# Reading an Antibody Interface with a Prealbumin-like Fold Protein

The target is a prealbumin-like fold domain-containing protein from Bacillales, possibly a single domain of it. Its site combines strands, a glycine-rich loop and an acidic patch.

Target sequence: MKSKKGELASLTGQIQKAKGAPKILQAGKYTVGKDLPAGRYLATPVGSGSNFVVWDYSGGLEVNTILGSNGNPSYTFEADDEYTIQTEATVKLSPIQ

Starting antibody Fv: VH: QVQLQESGPGLVKPSETLSLTCTVSGFSSKDYLWHWVRQAPGKGLEWLGVINLDGDTKYNTPFTSRLTISVDTSKNQFSLKLSSVTAADTAVYYCARAELSTIDHWGQGTLVTVSS VL: EIVLTQSPDFQSVTPKEKVTITCRASQSIASYLHWYQQKPDQSPKLLIKHASTLHSGIPSRFSGSGSGTDFTLTINSLEAEDAATYYCQQAYSRPWTFGQGTKLEIK

Here is the predicted structure of the unmutated complex.
Amino acid sequence: MKSKKGELASLTGQIQKAKGAPKILQAGKYTVGKDLPAGRYLATPVGSGSNFVVWDYSGGLEVNTILGSNGNPSYTFEADDEYTIQTEATVKLSPIQ
Amino acid sequence: QVQLQESGPGLVKPSETLSLTCTVSGFSSKDYLWHWVRQAPGKGLEWLGVINLDGDTKYNTPFTSRLTISVDTSKNQFSLKLSSVTAADTAVYYCARAELSTIDHWGQGTLVTVSS
Amino acid sequence: EIVLTQSPDFQSVTPKEKVTITCRASQSIASYLHWYQQKPDQSPKLLIKHASTLHSGIPSRFSGSGSGTDFTLTINSLEAEDAATYYCQQAYSRPWTFGQGTKLEIK
Repeated sequence: MKSKKGELASLTGQIQKAKGAPKILQAGKYTVGKDLPAGRYLATPVGSGSNFVVWDYSGGLEVNTILGSNGNPSYTFEADDEYTIQTEATVKLSPIQ
Repeated sequence: QVQLQESGPGLVKPSETLSLTCTVSGFSSKDYLWHWVRQAPGKGLEWLGVINLDGDTKYNTPFTSRLTISVDTSKNQFSLKLSSVTAADTAVYYCARAELSTIDHWGQGTLVTVSS
Repeated sequence: EIVLTQSPDFQSVTPKEKVTITCRASQSIASYLHWYQQKPDQSPKLLIKHASTLHSGIPSRFSGSGSGTDFTLTINSLEAEDAATYYCQQAYSRPWTFGQGTKLEIK
């Protein structure tokens, strides 16, 4: 056993898993800090996919992508409070990192 | 329907500060953003900046050193201060509301003339 | 910053005719383009959002099309009250910028 490095790596993995369960978002608009916490996410389509857009607190585009077979199979992004997530199709947001 | 009304002095001397207030019929939702846009006489529209109800701002690059936008939610007002004005700052100033980046309501505008 | 160039700068048109105004962006802005109408001595008014979506309360004779760099505002069967200056605005990247305007006059 068990160096302090091994212990730290195990704790980091447990913190990663404890960040929360994935969220399923149907088509619509969502406010970060209200509808979901701020953080880093992996977005994946729950079907054929469509446009996935994230706006910053001043109305600027942070993410403007297409998820699914005609676009990206997944997309990693970071969202802060007051960001708006706008999706045209059902998307799964998995907390990462 | 939201209503916006600009107010402030219509004449400002060069090198002084232009100060305007926009009175809004209500700040009922954090989903909207509040803009200032200007239009020099006979010219096109120029975006100045935007503020949200938490006071976070973004300014058009040429104005970052001279422009301050602020909000007072208790008075249903947001304001613009533009320092060190010159004749080039003579314009009609509009306040406006946006959903994200889409401006969907404009005030009636107020002319500010910069002259000695 | 993204430059929007409108064409024409000015046009004198006959009522009932179809009018086309173009807006070209200096880089792709996807469909993040809005159109505004400004009648004399009035503030701007939103006509079209996101290139092609007609804003609520705007007459159906107005339509928008395009994506990427080339966009078009069309007025089918021009009315006298459509005499105004028309501006495109890009909403893709800060700073938000406007075209130089297209002034329409009615004969």

On the target, strands contribute K29, V53, W55, D56, N64, E82 and T84, while loops contribute Y57 through L61, D80 and D81. Antibody residues always carry VH or VL, and unprefixed residues are the target's. Numbering is sequential along each chain. All structures and binding outcomes here are computed predictions, not measurements.

## Candidate 1: VH L33->H

Problem: VH L33, in CDR-H1, rests against target S58. Does histidine help or hurt?

Solution: It is predicted to hurt. No reliable pose emerges, but a polar ring may fit here less well than an aliphatic side chain.

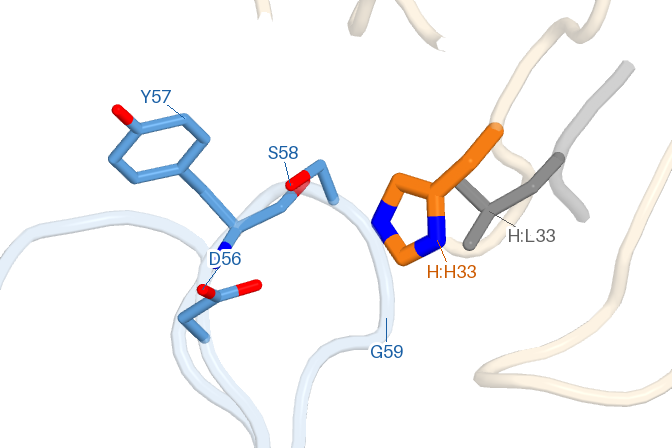
VH L33->H near target Y57 and S58, with the old side chain gray, the new orange and target residues blue. Only one of the repeated predictions is pictured each time, with dashes for its possible hydrogen bonds; the text counts only contacts that most of the models share.

## Candidate 2: VL Y92->K

Problem: VL Y92, in CDR-L3, leans on target L61. Is lysine an upgrade?

Solution: No, a predicted downgrade. The pose is uncertain, though a charge may be unwelcome beside hydrophobic L61.

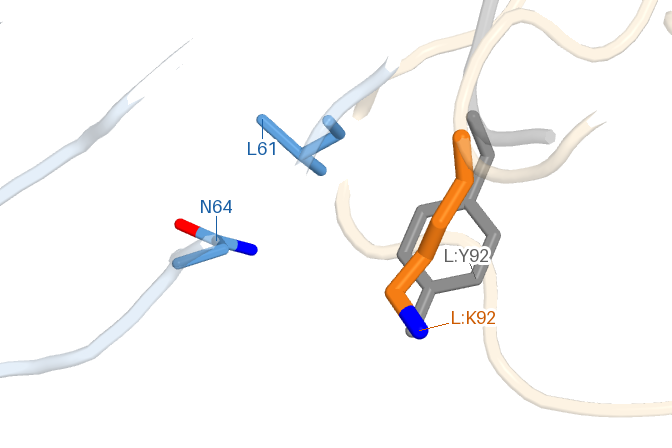
VL Y92->K near target L61 and N64.

## Candidate 3: VH L100->F

Problem: VH L100, in CDR-H3, nestles against target W55 and T84. How does the phenylalanine variant bind compared with the current lead?

Solution: More weakly, by prediction. Without a trustworthy pose, we can only suspect that the ring is too bulky.

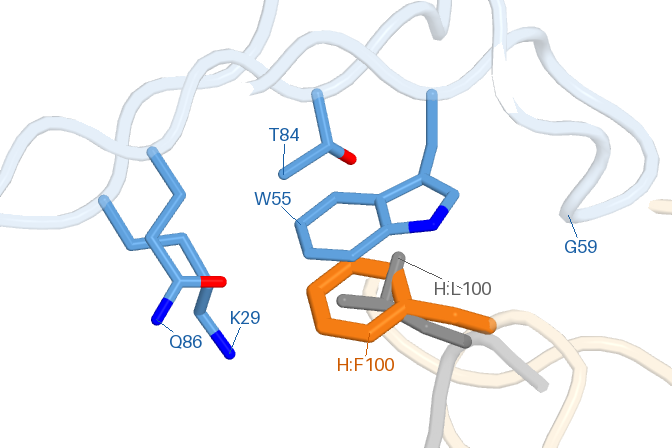
VH L100->F near target W55 and T84.

## Candidate 4: VH D56->R

Problem: VH D56, in CDR-H2, lies against target Y57. Does arginine help or hurt?

Solution: It greatly helps predicted binding, and this becomes the current lead. Arginine keeps the Y57 contact, forms salt bridges with D80 and E82, and hydrogen-bonds to the D81 backbone. A long, positive side chain likely complements the acidic patch as aspartate cannot.

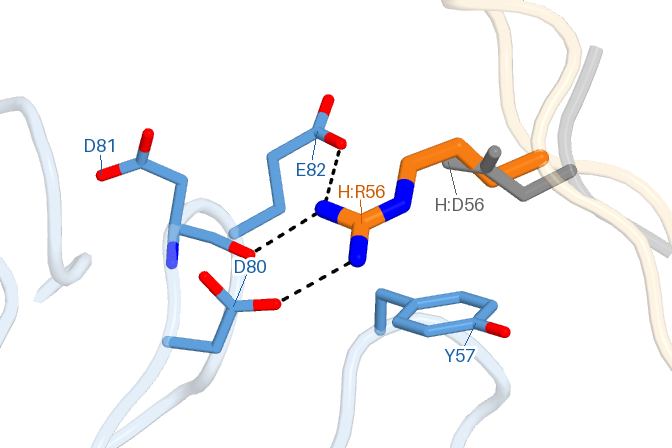
VH D56->R near target Y57, D80, D81 and E82.

## Candidate 5: VH S101->W

Problem: VH S101, in CDR-H3, grazes target W55 and G59. Is tryptophan an upgrade?

Solution: No, a large predicted downgrade. No dependable pose results, perhaps because there is too little room for the indole.

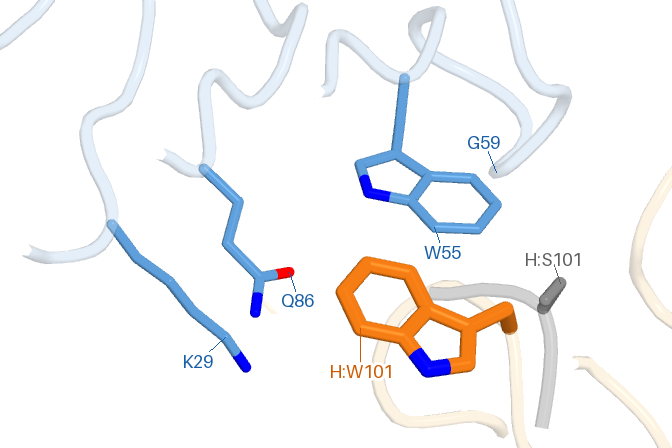
VH S101->W near target W55 and G59.

## Candidate 6: VH S101->D + VL W96->Y

Problem: VH S101 skims target W55 and G59, while VL W96, in CDR-L3, covers G59 and G60. How does this variant's binding compare?

Solution: It is predicted to be tighter, and both mutations carry forward. The aspartate still only skims, while the tyrosine hydrogen-bonds to the G59 backbone. VH N52 and VL R94 also gain bonds to the loop's backbone. VH K58 replaces VL R94 as target D56's salt-bridge partner, and VH E99 loses its bridge to K29. Better backbone bonding may explain the gain, but neither mutation is isolated.

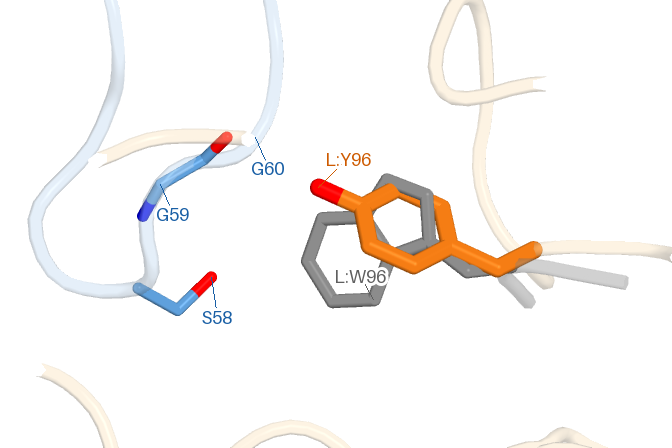
VL W96->Y near target S58, G59 and G60.

## Candidate 7: VH V50->I + VH N52->P

Problem: In CDR-H2, VH V50 brushes target S58, and VH N52 hydrogen-bonds to E82 and the Y57 backbone. Does the pair help or hurt?

Solution: It hurts badly in the prediction, leaving no credible pose. Proline cannot make asparagine's hydrogen bonds and may distort the loop, though isoleucine could contribute.

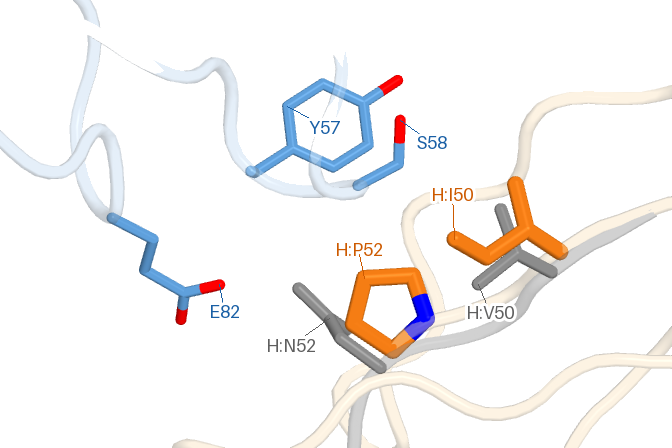
VH V50->I + VH N52->P near target Y57, S58 and E82.

## Candidate 8: VH D54->Y + VL A30->R + VL Y96->E

Problem: VH D54, in CDR-H2, presses against like-charged target E82. VL A30, in CDR-L1, grazes N64, and VL Y96 bonds to the G59 backbone. Is this an upgrade?

Solution: No, a steep computed downgrade. The pose shifts. The new tyrosine meets E82, arginine only grazes N64, and glutamate holds no lasting contact. Losing the G59 bond may outweigh any relief from repulsion.

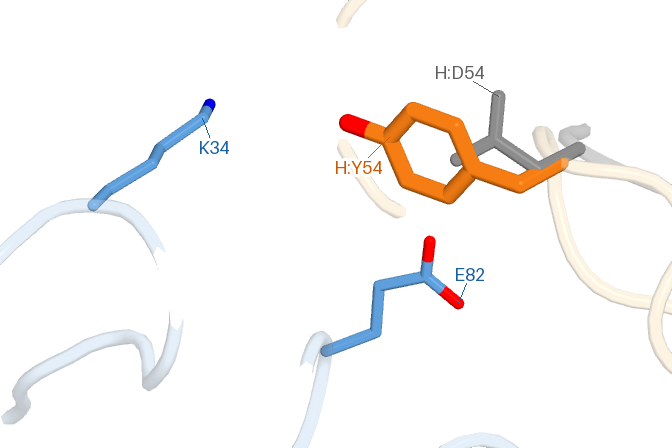
VH D54->Y near target K34 and E82.

## Candidate 9: VH L33->V

Problem: VH L33 contacts target S58. How does the valine variant bind compared with the current lead?

Solution: About equally, by prediction, so the lead stays. Valine still reaches S58, where VH V50 gains contact and VH K58 loses it. A smaller aliphatic residue apparently suffices.

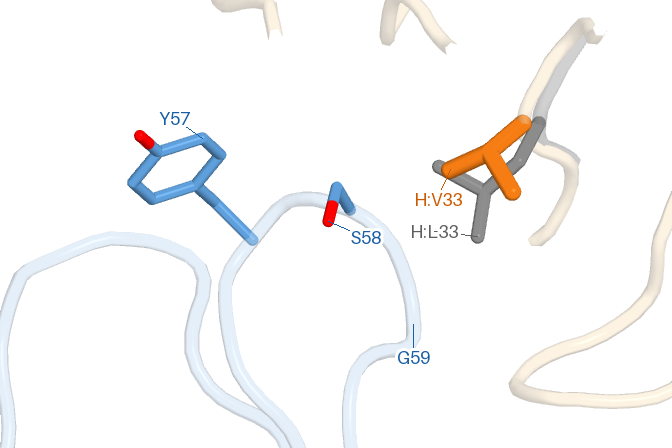
VH L33->V near target Y57, S58 and G59.

## Candidate 10: VH L33->M + VL Y32->T

Problem: VH L33 meets target S58. VL Y32, in CDR-L1, lies across W55, L61 and N64, hydrogen-bonding to the last. Do these mutations help or hurt?

Solution: They sharply hurt modelled binding. Methionine reaches Y57 and S58, but threonine merely brushes L61, and VL Y96 loses its G59 bond. Removing VL Y32 is the likelier cause.

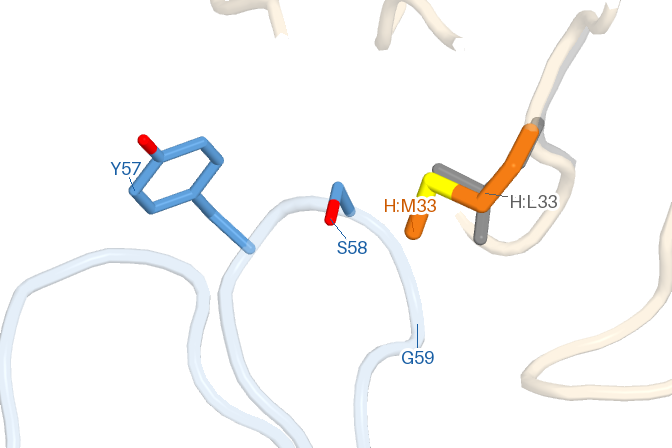
VH L33->M near target Y57 and S58.

## Candidate 11: VH N52->H + VL Y32->A

Problem: VH N52 bonds to target Y57 and E82, and VL Y32 spans W55, L61 and N64. Is this pair an upgrade?

Solution: No, a major predicted downgrade. Histidine touches Y57 and E82 without hydrogen bonds, alanine makes no stable contact, and VH R56 loses its E82 bridge. Either mutation could be responsible.

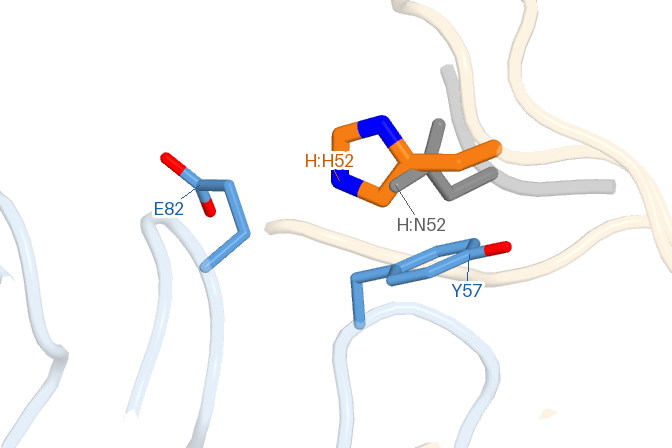
VH N52->H near target Y57 and E82.

## Candidate 12: VH L100->S + VH D101->N

Problem: VH L100 sits against target W55 and T84, while VH D101 skims W55 and G59. How does this variant's binding compare?

Solution: It is expected to be far weaker. Both new residues only graze W55 and G59, and VH N52 loses its Y57 bond. The missing hydrophobic packing probably matters most.

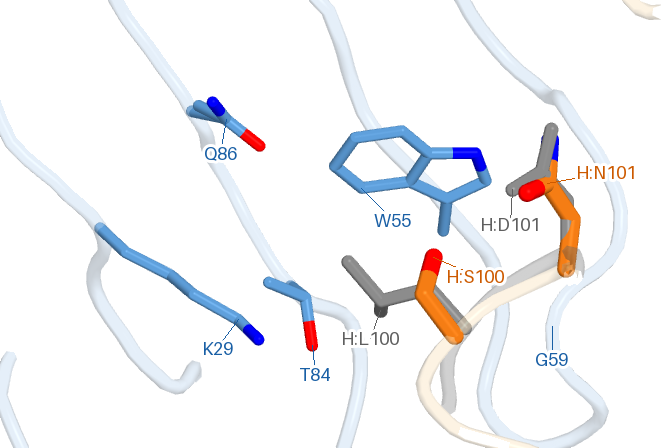
VH L100->S + VH D101->N near target W55, G59 and T84.

## Candidate 13: VH S28->F + VH L33->V + VH D54->S

Problem: VH S28, in CDR-H1, has no regular target partner, VH L33 meets S58, and VH D54 abuts E82. Does the trio help or hurt?

Solution: It helps predicted binding, and all three carry forward. Phenylalanine finds no partner, valine retains S58, and serine hydrogen-bonds to E82, although VH K58 loses its bridge to target D56. Since valine alone changes little, trading repulsion for a hydrogen bond is a plausible but unproven explanation.

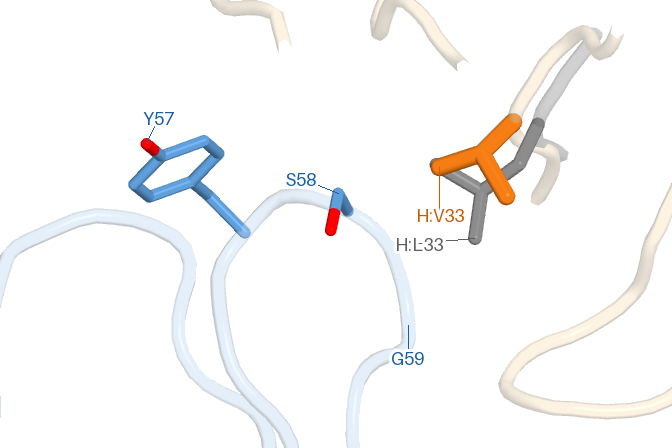
VH L33->V near target Y57, S58 and G59.

## Candidate 14: VH D101->L + VL Y32->K

Problem: VH D101 skims target W55 and G59. VL Y32 now rests on L61 and N64, still bonding to N64. Is this an upgrade?

Solution: No, a large computed downgrade. Leucine settles on G59 and G60, but lysine holds nothing steadily. VL R94 exchanges its S58 hydrogen bonds for salt bridges elsewhere, and VH L100 leaves T84. The gains apparently cannot cover the losses.

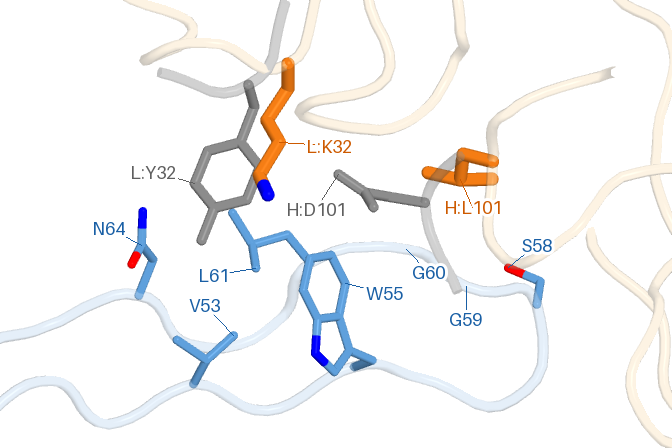
VH D101->L + VL Y32->K near target G59, G60, L61 and N64.

## Candidate 15: VL Y92->T

Problem: VL Y92 leans on target L61. How does the threonine variant bind compared with the current lead?

Solution: Much the same, by prediction, and the lead stays. Threonine scarcely reaches L61, suggesting that the ring is dispensable and that the earlier penalty here comes from lysine itself.

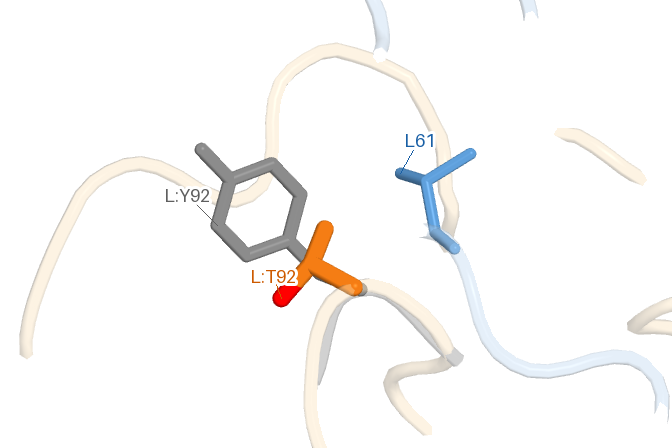
VL Y92->T near target L61.

## Candidate 16: VH R56->Y + VH L100->W

Problem: VH R56 engages target Y57 and the acidic patch, and VH L100 contacts W55 and T84. Do aromatics help or hurt?

Solution: They are predicted to hurt severely. Tyrosine keeps only Y57, while tryptophan adds K29 to leucine's contacts. Lost salt bridges, excess bulk or both may explain the drop.

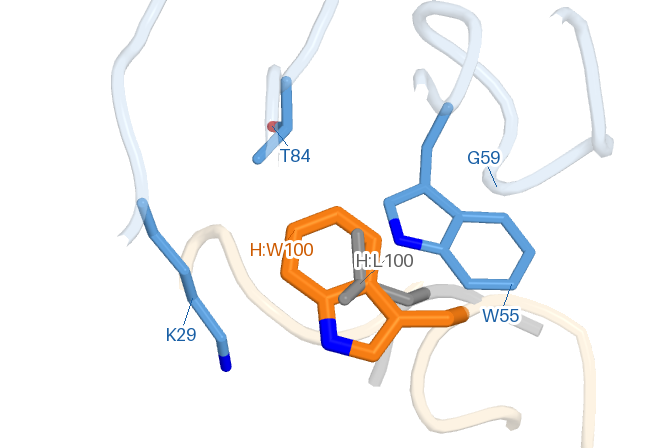
VH L100->W near target K29, W55 and T84.

## Candidate 17: VH S54->R + VH L100->G

Problem: VH S54 hydrogen-bonds to target E82, and VH L100 rests on W55 and T84. Is this an upgrade?

Solution: No, a heavy predicted downgrade. Arginine forms a salt bridge with E82, but glycine only brushes S58 and G59, and VL Y32 loses its N64 bond. The new bridge seemingly cannot replace leucine's packing.

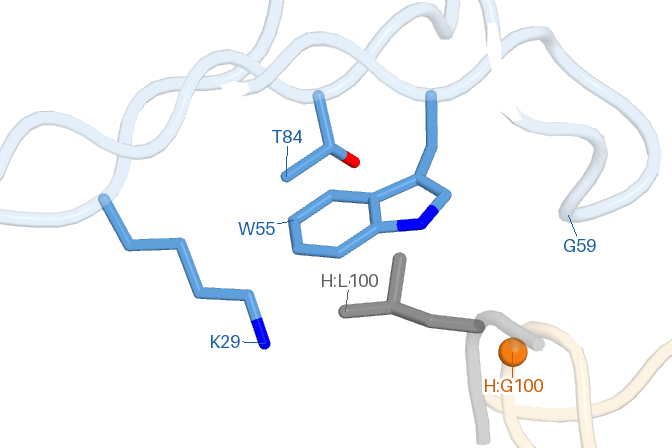
VH L100->G near target W55 and T84.

## Candidate 18: VH R56->F + VL A30->L + VL R94->T

Problem: VH R56 engages target Y57 and the acidic patch, VL A30 grazes N64, and VL R94, in CDR-L3, hydrogen-bonds to S58. How does this variant's binding compare?

Solution: It is modelled as far weaker. Phenylalanine retains only Y57, leucine settles against N64, and threonine has no stable partner. Losing both arginines' polar contacts probably outweighs the added packing.

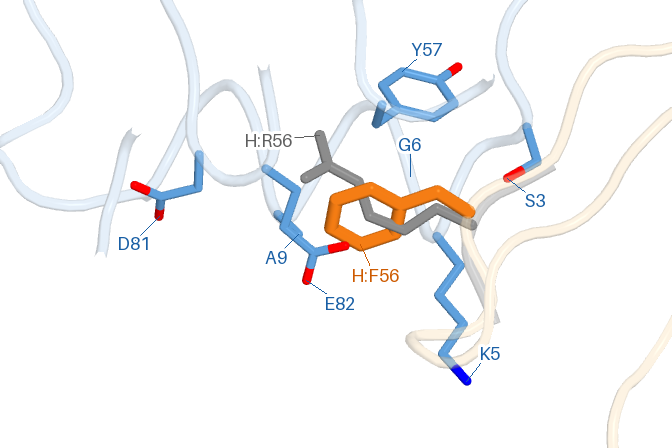
VH R56->F near target Y57, D81 and E82, with the old binder overlaid on the new pose.

## What this target wants

The best design is candidate 13, predicted to bind far better than the start. It carries VH S28->F + VH L33->V + VH D54->S + VH D56->R + VH S101->D + VL W96->Y.

Final sequence: VH: QVQLQESGPGLVKPSETLSLTCTVSGFFSKDYVWHWVRQAPGKGLEWLGVINLSGRTKYNTPFTSRLTISVDTSKNQFSLKLSSVTAADTAVYYCARAELDTIDHWGQGTLVTVSS VL: EIVLTQSPDFQSVTPKEKVTITCRASQSIASYLHWYQQKPDQSPKLLIKHASTLHSGIPSRFSGSGSGTDFTLTINSLEAEDAATYYCQQAYSRPYTFGQGTKLEIK

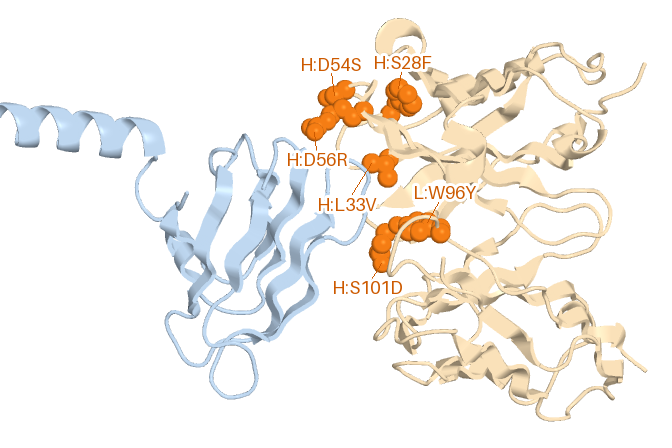
The final complex, target pale blue and binder pale orange, with side chains that differ from the start as orange spheres.

The predictions most clearly favor arginine at VH 56, lying along target Y57 and reaching D80 and E82. Nearby, they favor small, neutral hydrogen-bonding residues, VH N52 and VH S54. They also favor leucine at VH 100 against W55 and T84, tyrosine at VL 32 against L61 and N64, and VL R94 bonding to S58, although much of that evidence comes from combined mutations. VH 33 accepts leucine or valine, and VL 92 accepts tyrosine or threonine. VH D101 and VL Y96 are favored as a pair.

The predictions disfavor histidine at VH 33, lysine at VL 92, tryptophan at VH 101, and aromatic or tiny residues at VH 100. They also disfavor combinations that give up VH R56, VH N52 or VL Y32, even when new contacts appear elsewhere.